Interviewer: The starting design is a nanobody against bacterial large ribosomal subunit protein uL24.

Target sequence: MSIENSFKTRLRKGDEVIVLTGKNKGTTGKIEKIHTKTHKVTVNGVNLVKKHQKPNVAHPDGGIIDMPMPLHISNVAYLDPKSKKQSKIAYKISENGKDRIAKKSGERIGDN

Starting nanobody: QVQLQESGGGLVQAGGSLRLSCAASGTFFRLIIMGWYRQAPGKEREFVATITNGGNTYYADSVKGRFTISRDNAKNTVYLQMNSLKPEDTAVYYCAVGVLLPYDPGRLTEYWGQGTQVTVSS

The two are predicted to dock like this:
Amino acid sequence: MSIENSFKTRLRKGDEVIVLTGKNKGTTGKIEKIHTKTHKVTVNGVNLVKKHQKPNVAHPDGGIIDMPMPLHISNVAYLDPKSKKQSKIAYKISENGKDRIAKKSGERIGDN
Amino acid sequence: QVQLQESGGGLVQAGGSLRLSCAASGTFFRLIIMGWYRQAPGKEREFVATITNGGNTYYADSVKGRFTISRDNAKNTVYLQMNSLKPEDTAVYYCAVGVLLPYDPGRLTEYWGQGTQVTVSS
Repeated sequence: MSIENSFKTRLRKGDEVIVLTGKNKGTTGKIEKIHTKTHKVTVNGVNLVKKHQKPNVAHPDGGIIDMPMPLHISNVAYLDPKSKKQSKIAYKISENGKDRIAKKSGERIGDN
Repeated sequence: QVQLQESGGGLVQAGGSLRLSCAASGTFFRLIIMGWYRQAPGKEREFVATITNGGNTYYADSVKGRFTISRDNAKNTVYLQMNSLKPEDTAVYYCAVGVLLPYDPGRLTEYWGQGTQVTVSS
């Protein structure tokens, strides 16, 4: 990814998020992957669509599976599990380095 | 518009177990996150555990490995299984939820239960 195409977000893989808009509004899950090129995230258990899977070695009979489809990152927010609030993320400099903080609660967000 | 009914508190000897329950009722679009908090005499209320509607769980360090949170979405009920109880677990335990309401579904609204006493004797 080139600098002129860089996408920046304070969200990380493993963060709990809540979906803010659309048909998945109000569902939660952990970020499985951040797609920096498309500005999207895949959230575990969220935005599932049915896909017909052709037979292959792992699934010789094929079938219909649930596949999580990416969501635009502007449609999700960090969900602070301690305070039960959606929140923006801030950085706080401490004696041990730079920590991510849930802005509404002041709670440290663990790295994953 | 949301009521929380806690149950399962009581007196137990150190090393024992209790299971707390909290049923949510009333009008809401979606229960996003449910959890437990506790307040010992003379101390501030502290976080114990939460569980999201996606099933992910979070625990205070002081209870990890001893307490297990779970929820039954069909019953709108959250549970706290408390094992290996210690006298320092003595507190009023409060159920709390973050919900989306039908009238303002873009914002989480917080509701609290009345609390249930847990007393752990040595």

How does it sit?

Designer: Every structure and outcome here is a computed prediction, not a measurement. Numbering runs sequentially along each chain, without an antibody scheme. The nanobody's CDR1 rests against target I18 and G26, and CDR2 hydrogen-bonds to target E16 and T28. Framework residues Y37 and F47 meet target K84 and K82, while CDR3 reaches target K25, K84 and K85.

Interviewer: What do the mutations R30E and N56D together do to binding?

Designer: Predicted binding becomes much weaker, and the variant has no reliable pose. Binder R30 lies against target G26, and binder N56 hydrogen-bonds to target E16. An aspartate could repel E16, but the charge reversal at 30 may also contribute.

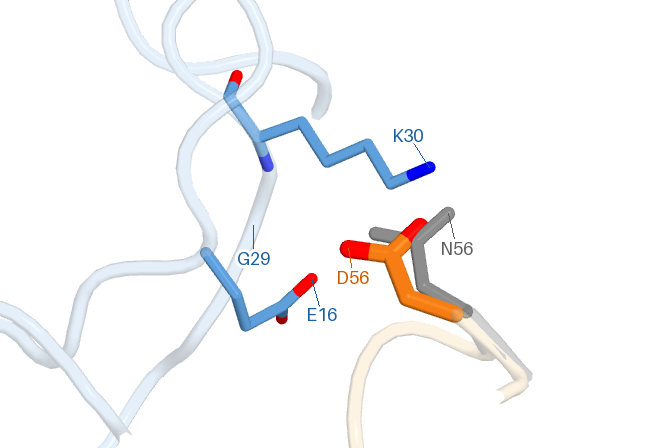
N56D near target E16, G29 and K30, with the old side chain gray, the new one orange and target residues blue. In every panel, a dashed line is a polar contact in that particular model; only those that persist from model to model count as bonds in the text.

Interviewer: Would E110D hurt the nanobody's grip?

Designer: No, it is predicted to improve it, and this variant becomes the incumbent. In CDR3, E110 forms a salt bridge with target K84; D110 bridges to both K84 and K85. The shorter side chain seems to place its charge better, despite the loss of binder Y37's hydrogen bond to K84.

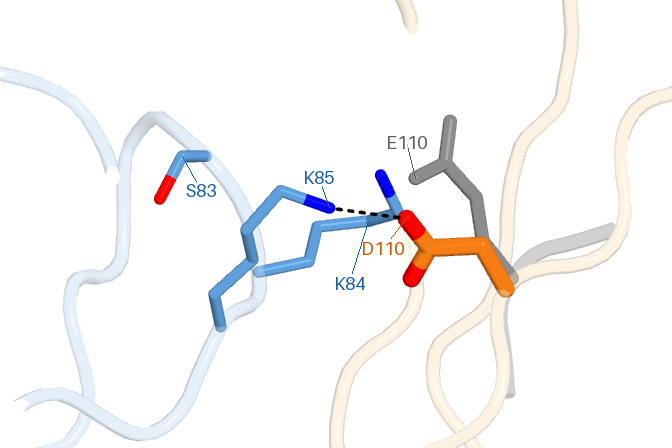
E110D beside target S83, K84 and K85.

Interviewer: Is N56W likely to hurt the interaction?

Designer: Yes, the prediction is far worse. Tryptophan touches target E16 and K30, as asparagine does, and adds G29, but the hydrogen bond to E16 disappears. Extra surface apparently cannot replace a well-placed polar group.

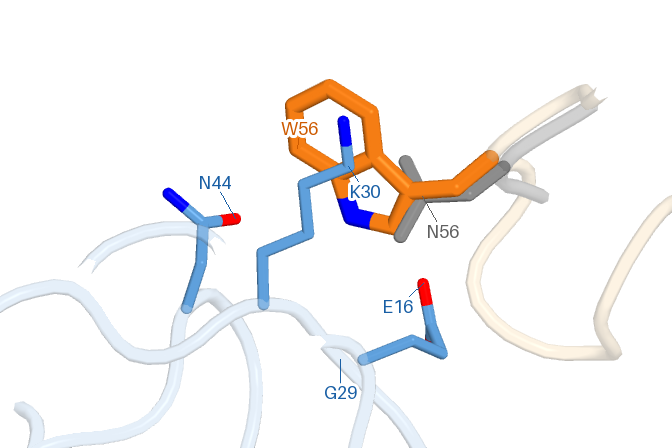
N56W with target E16, G29, K30 and N44.

Interviewer: Is Y58L with L100W harmful or helpful to the complex?

Designer: Very harmful in the model, which cannot place the variant with confidence. In CDR2, Y58 hydrogen-bonds to target E16 and leans on P81; leucine has no hydroxyl for that bond. In CDR3, L100 only grazes target I18 and G26. The effects cannot be separated.

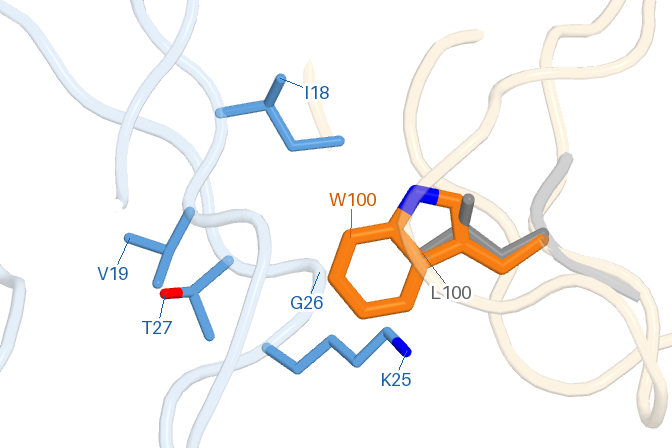
L100W near target I18, K25, G26 and T27.

Interviewer: Would a variant with I32Y and Y58L outcompete the incumbent?

Designer: No, it is expected to lose heavily, and its pose is uncertain. In CDR1, I32 fits against target I18 and G26, where tyrosine may be too large. The hydroxyl at binder position 58 is also missing again, so either mutation could be responsible.

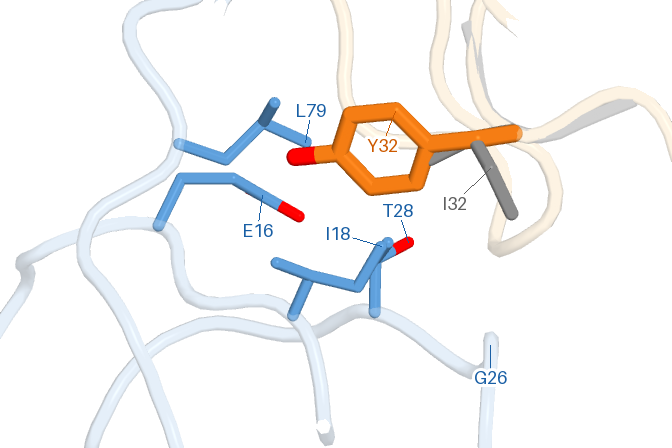
I32Y near target I18, G26, T28 and L79.

Interviewer: How does G54L alter recognition of the target?

Designer: Predicted recognition worsens sharply, leaving no dependable pose. In CDR2, G54 hydrogen-bonds through its backbone to target T28. Leucine may crowd that close approach or disfavor a backbone shape that glycine adopts easily.

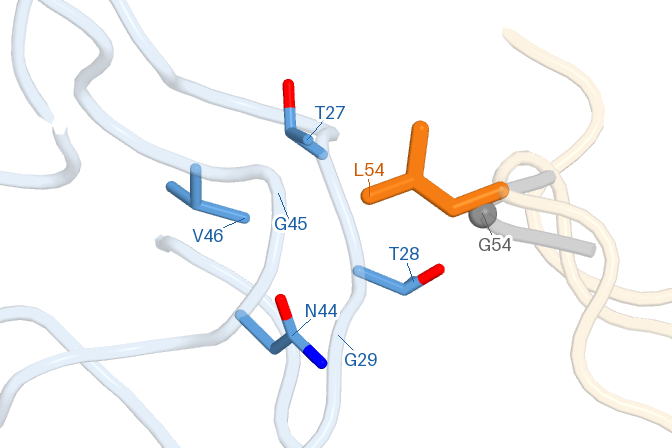
G54L beside target T27, T28, G29 and N44.

Interviewer: What is the consequence of R30N?

Designer: Computed binding becomes far weaker, with no trustworthy placement. Binder R30's contact with target G26 hardly explains so large an effect. Its length or positive charge may matter, since asparagine, like the earlier glutamate, is shorter and lacks that charge.

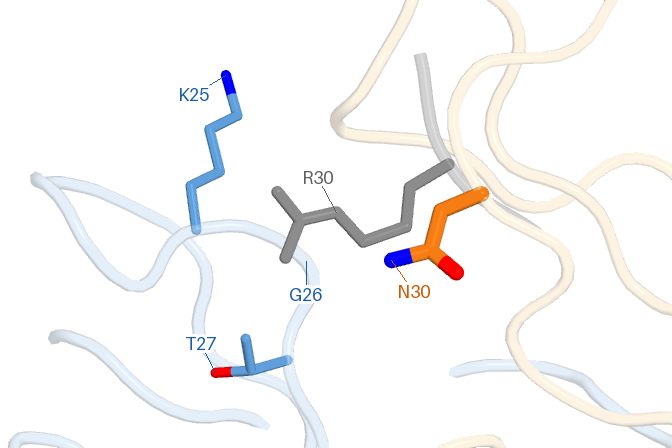
R30N beside target K25, G26 and T27.

Interviewer: Would T52D with L108I loosen the hold?

Designer: Yes, greatly by prediction, and no clear pose emerges. In CDR2, T52 sits against target E16, so aspartate would bring like charges together. That is a plausible cause, though reshaping CDR3's L108, which touches target K85, could also count.

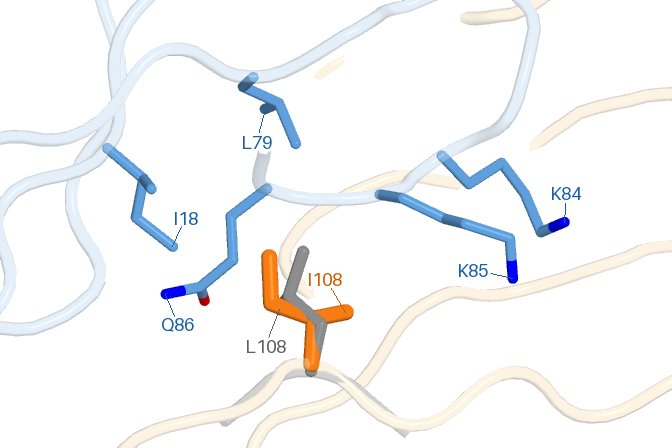
L108I near target K84, K85 and Q86.

Interviewer: Is Y58L with L100I likely to damage the interaction?

Designer: Yes, severely in the model, again without a settled pose. Isoleucine is a mild change at the peripheral binder position 100. Y58L is common to three poor variants, which points to its lost hydrogen bond with target E16, though it never appears alone.

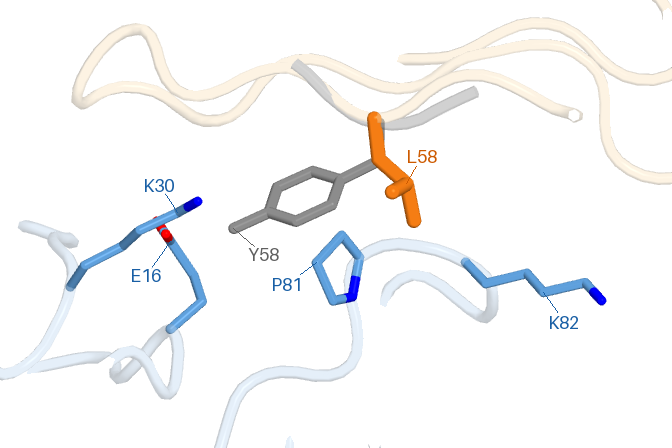
Y58L with target E16, K30, P81 and K82.

Interviewer: Do L108K and D110N help or harm the complex?

Designer: They are predicted to harm it greatly, leaving its arrangement unresolved. Asparagine cannot make binder D110's salt bridges with target K84 and K85, and lysine at 108 would put a positive charge beside K85. Both plausibly work against this basic patch.

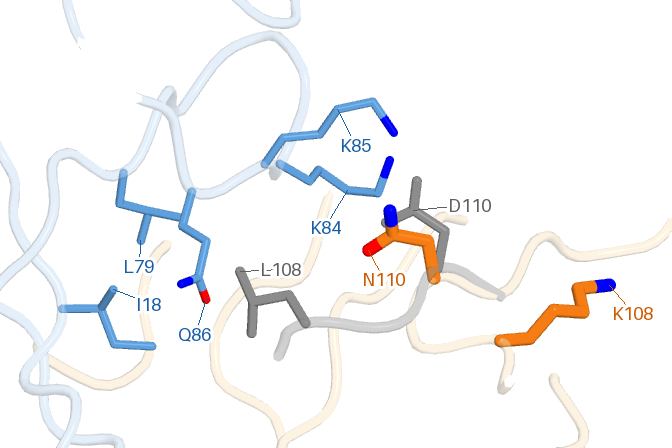
D110N and L108K near target K84, K85 and Q86.

Interviewer: Would I32W beat the incumbent?

Designer: No, it is expected to fall far behind, with no convincing pose. Here the change at binder position 32 stands alone. Together with the tyrosine variant, it suggests that the space against target I18 and G26 suits a compact hydrophobic side chain better than an aromatic ring.

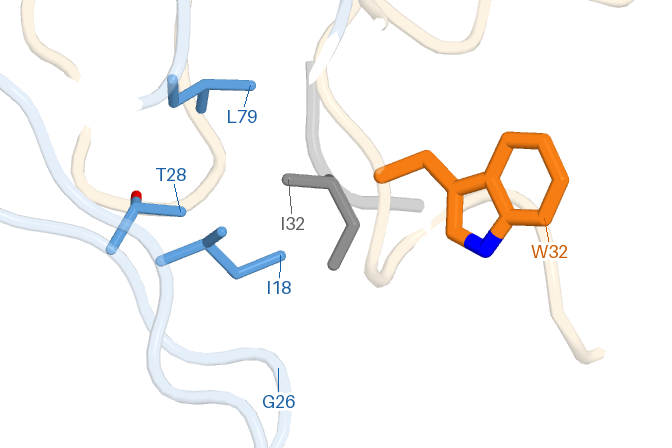
I32W near target I18, G26, T28 and L79.

Interviewer: How do R30K and G106D change recognition?

Designer: Modelled recognition improves, and both mutations join D110 in the incumbent. Binder K30 keeps arginine's contact with target G26 and adds a hydrogen bond to the backbone of target K25. In CDR3, G106 only brushes target Q86, whereas D106 forms a salt bridge with K25. Binder F29 also meets K25, and binder P105 trades its packing there for a backbone hydrogen bond. Closer engagement of that lysine probably explains the gain, but neither mutation can take sole credit.

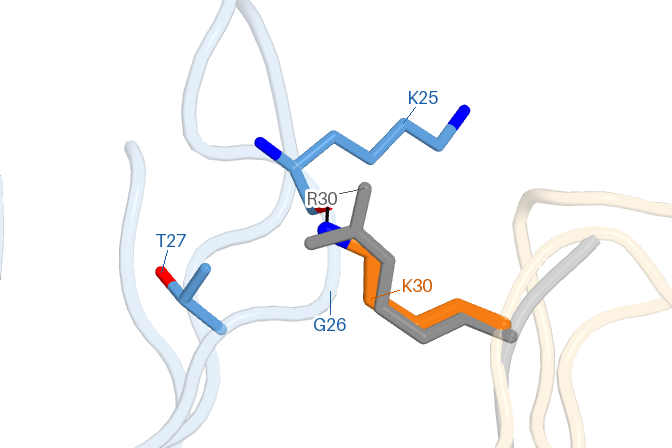
R30K beside target K25, G26 and T27.

Interviewer: What follows from A96E with V97W?

Designer: Predicted binding becomes much weaker. In CDR3, A96 rests against target K84 and V97 scarcely reaches it; neither replacement keeps a stable contact with the target. Binder D110 loses its salt bridge to K84, and binder L108 leaves K85. The larger residues may displace the loop, so an acid near a lysine is no guarantee.

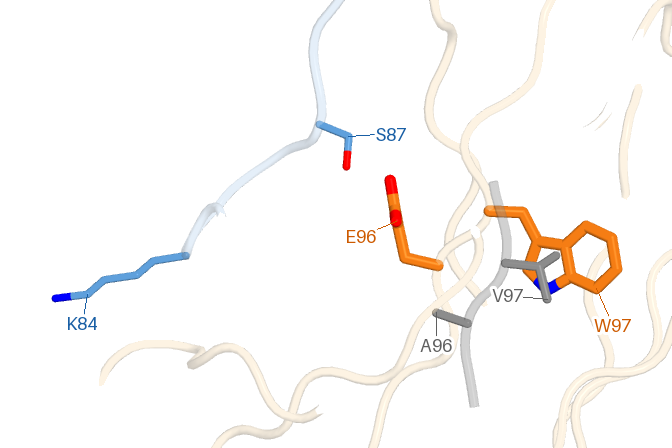
A96E and V97W near target K84 and S87.

Interviewer: Would D106N weaken the grip?

Designer: Yes, the model has it far weaker. The salt bridge to target K25 becomes a hydrogen bond, and binder P105 loses its backbone bond to that lysine. New contacts with target Q86, E16 and T28 do not compensate. Asparagine is nearly the same size as aspartate, so the charge seems to be what matters.

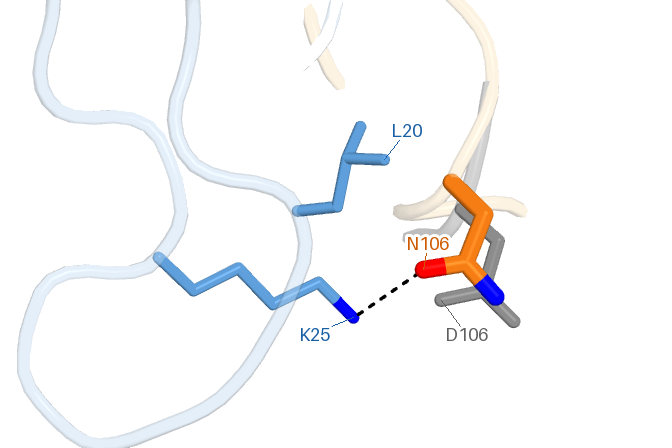
D106N with target L20 and K25.

Interviewer: Are P105R and L108E likely to hurt the interaction?

Designer: No, they are predicted to help, and the incumbent takes both. Binder R105 keeps proline's backbone hydrogen bond to target K25 and also lies against that residue. Binder E108 retains leucine's contact with target K85, adds Q86 and hydrogen-bonds to its backbone. An acid plausibly suits these basic surroundings, although no salt bridge appears and the mutations' shares are unknown.

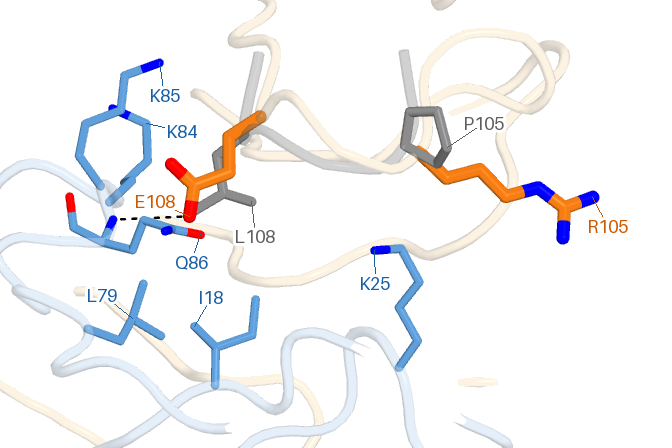
L108E and P105R with target K25, K84, K85 and Q86.

Interviewer: Is D106N with E108L helpful or harmful?

Designer: Harmful, by the prediction. Binder N106 again hydrogen-bonds to target K25 in place of the salt bridge, while L108 touches K85 but gives up Q86. Binder F29 and R105 also stop resting against K25. The drop is smaller than for D106N alone, but the incumbent differs, so E108's own worth stays unclear.

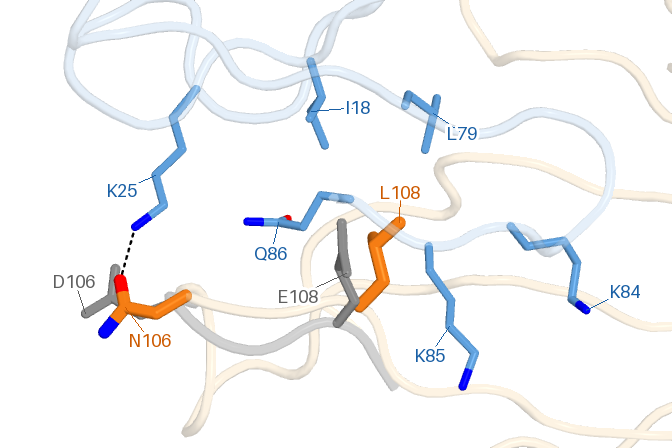
E108L and D106N with target K25, K84, K85 and Q86.

Interviewer: Would G98Q outcompete the incumbent?

Designer: No, it is expected to lose by a wide margin, and the model finds no firm pose. In CDR3, G98 makes only glancing contact with target K84, which does not explain the result. The loop may need glycine's small size or flexibility.

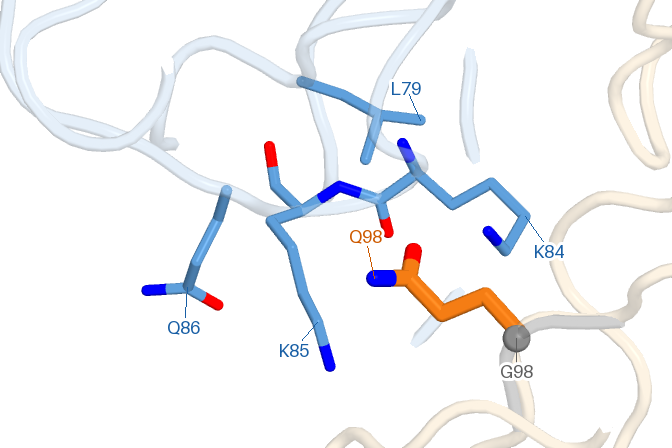
G98Q near target L79, K84, K85 and Q86.

Interviewer: Which design is best overall?

Designer: The one carrying R30K, P105R, G106D, L108E and E110D. Its modelled interface is confident, and it is predicted to bind far better than the start.

Final sequence: QVQLQESGGGLVQAGGSLRLSCAASGTFFKLIIMGWYRQAPGKEREFVATITNGGNTYYADSVKGRFTISRDNAKNTVYLQMNSLKPEDTAVYYCAVGVLLPYDRDRETDYWGQGTQVTVSS

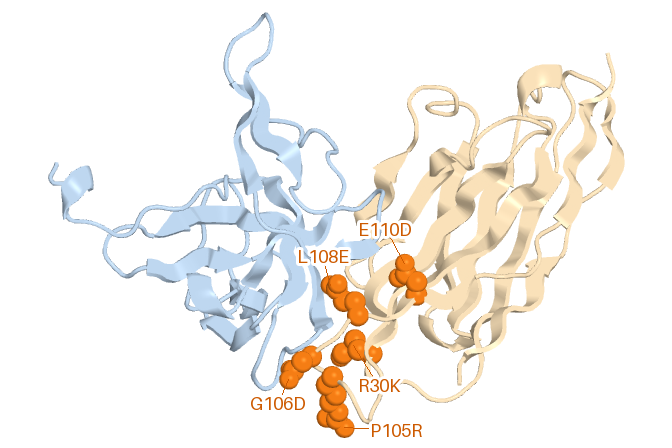
The final complex, with the target pale blue, the binder pale orange and side chains that differ from the start as orange spheres.

Interviewer: What does this target want from a binder?

Designer: The predictions favor well-placed CDR3 acids facing its lysines: binder D106 for target K25, and D110 for K84 and K85. Binder E108 beside target Q86 and R105 against K25 are favored as a pair. In CDR1, they favor a long, positive residue at 30 near target G26 and a compact hydrophobic one at 32 against I18.

In CDR2, they favor keeping N56 and Y58 as hydrogen-bond donors to target E16, with N53 and G54 holding T28. Framework Y37 and F47 remain against target K84 and K82. The predictions argue against neutralizing the salt-bridging aspartates and against added bulk at binder positions 32, 54, 56 and 98. Less certainly, since those mutations come in pairs, they also disfavor acids facing target E16 and larger residues at binder positions 96 and 97.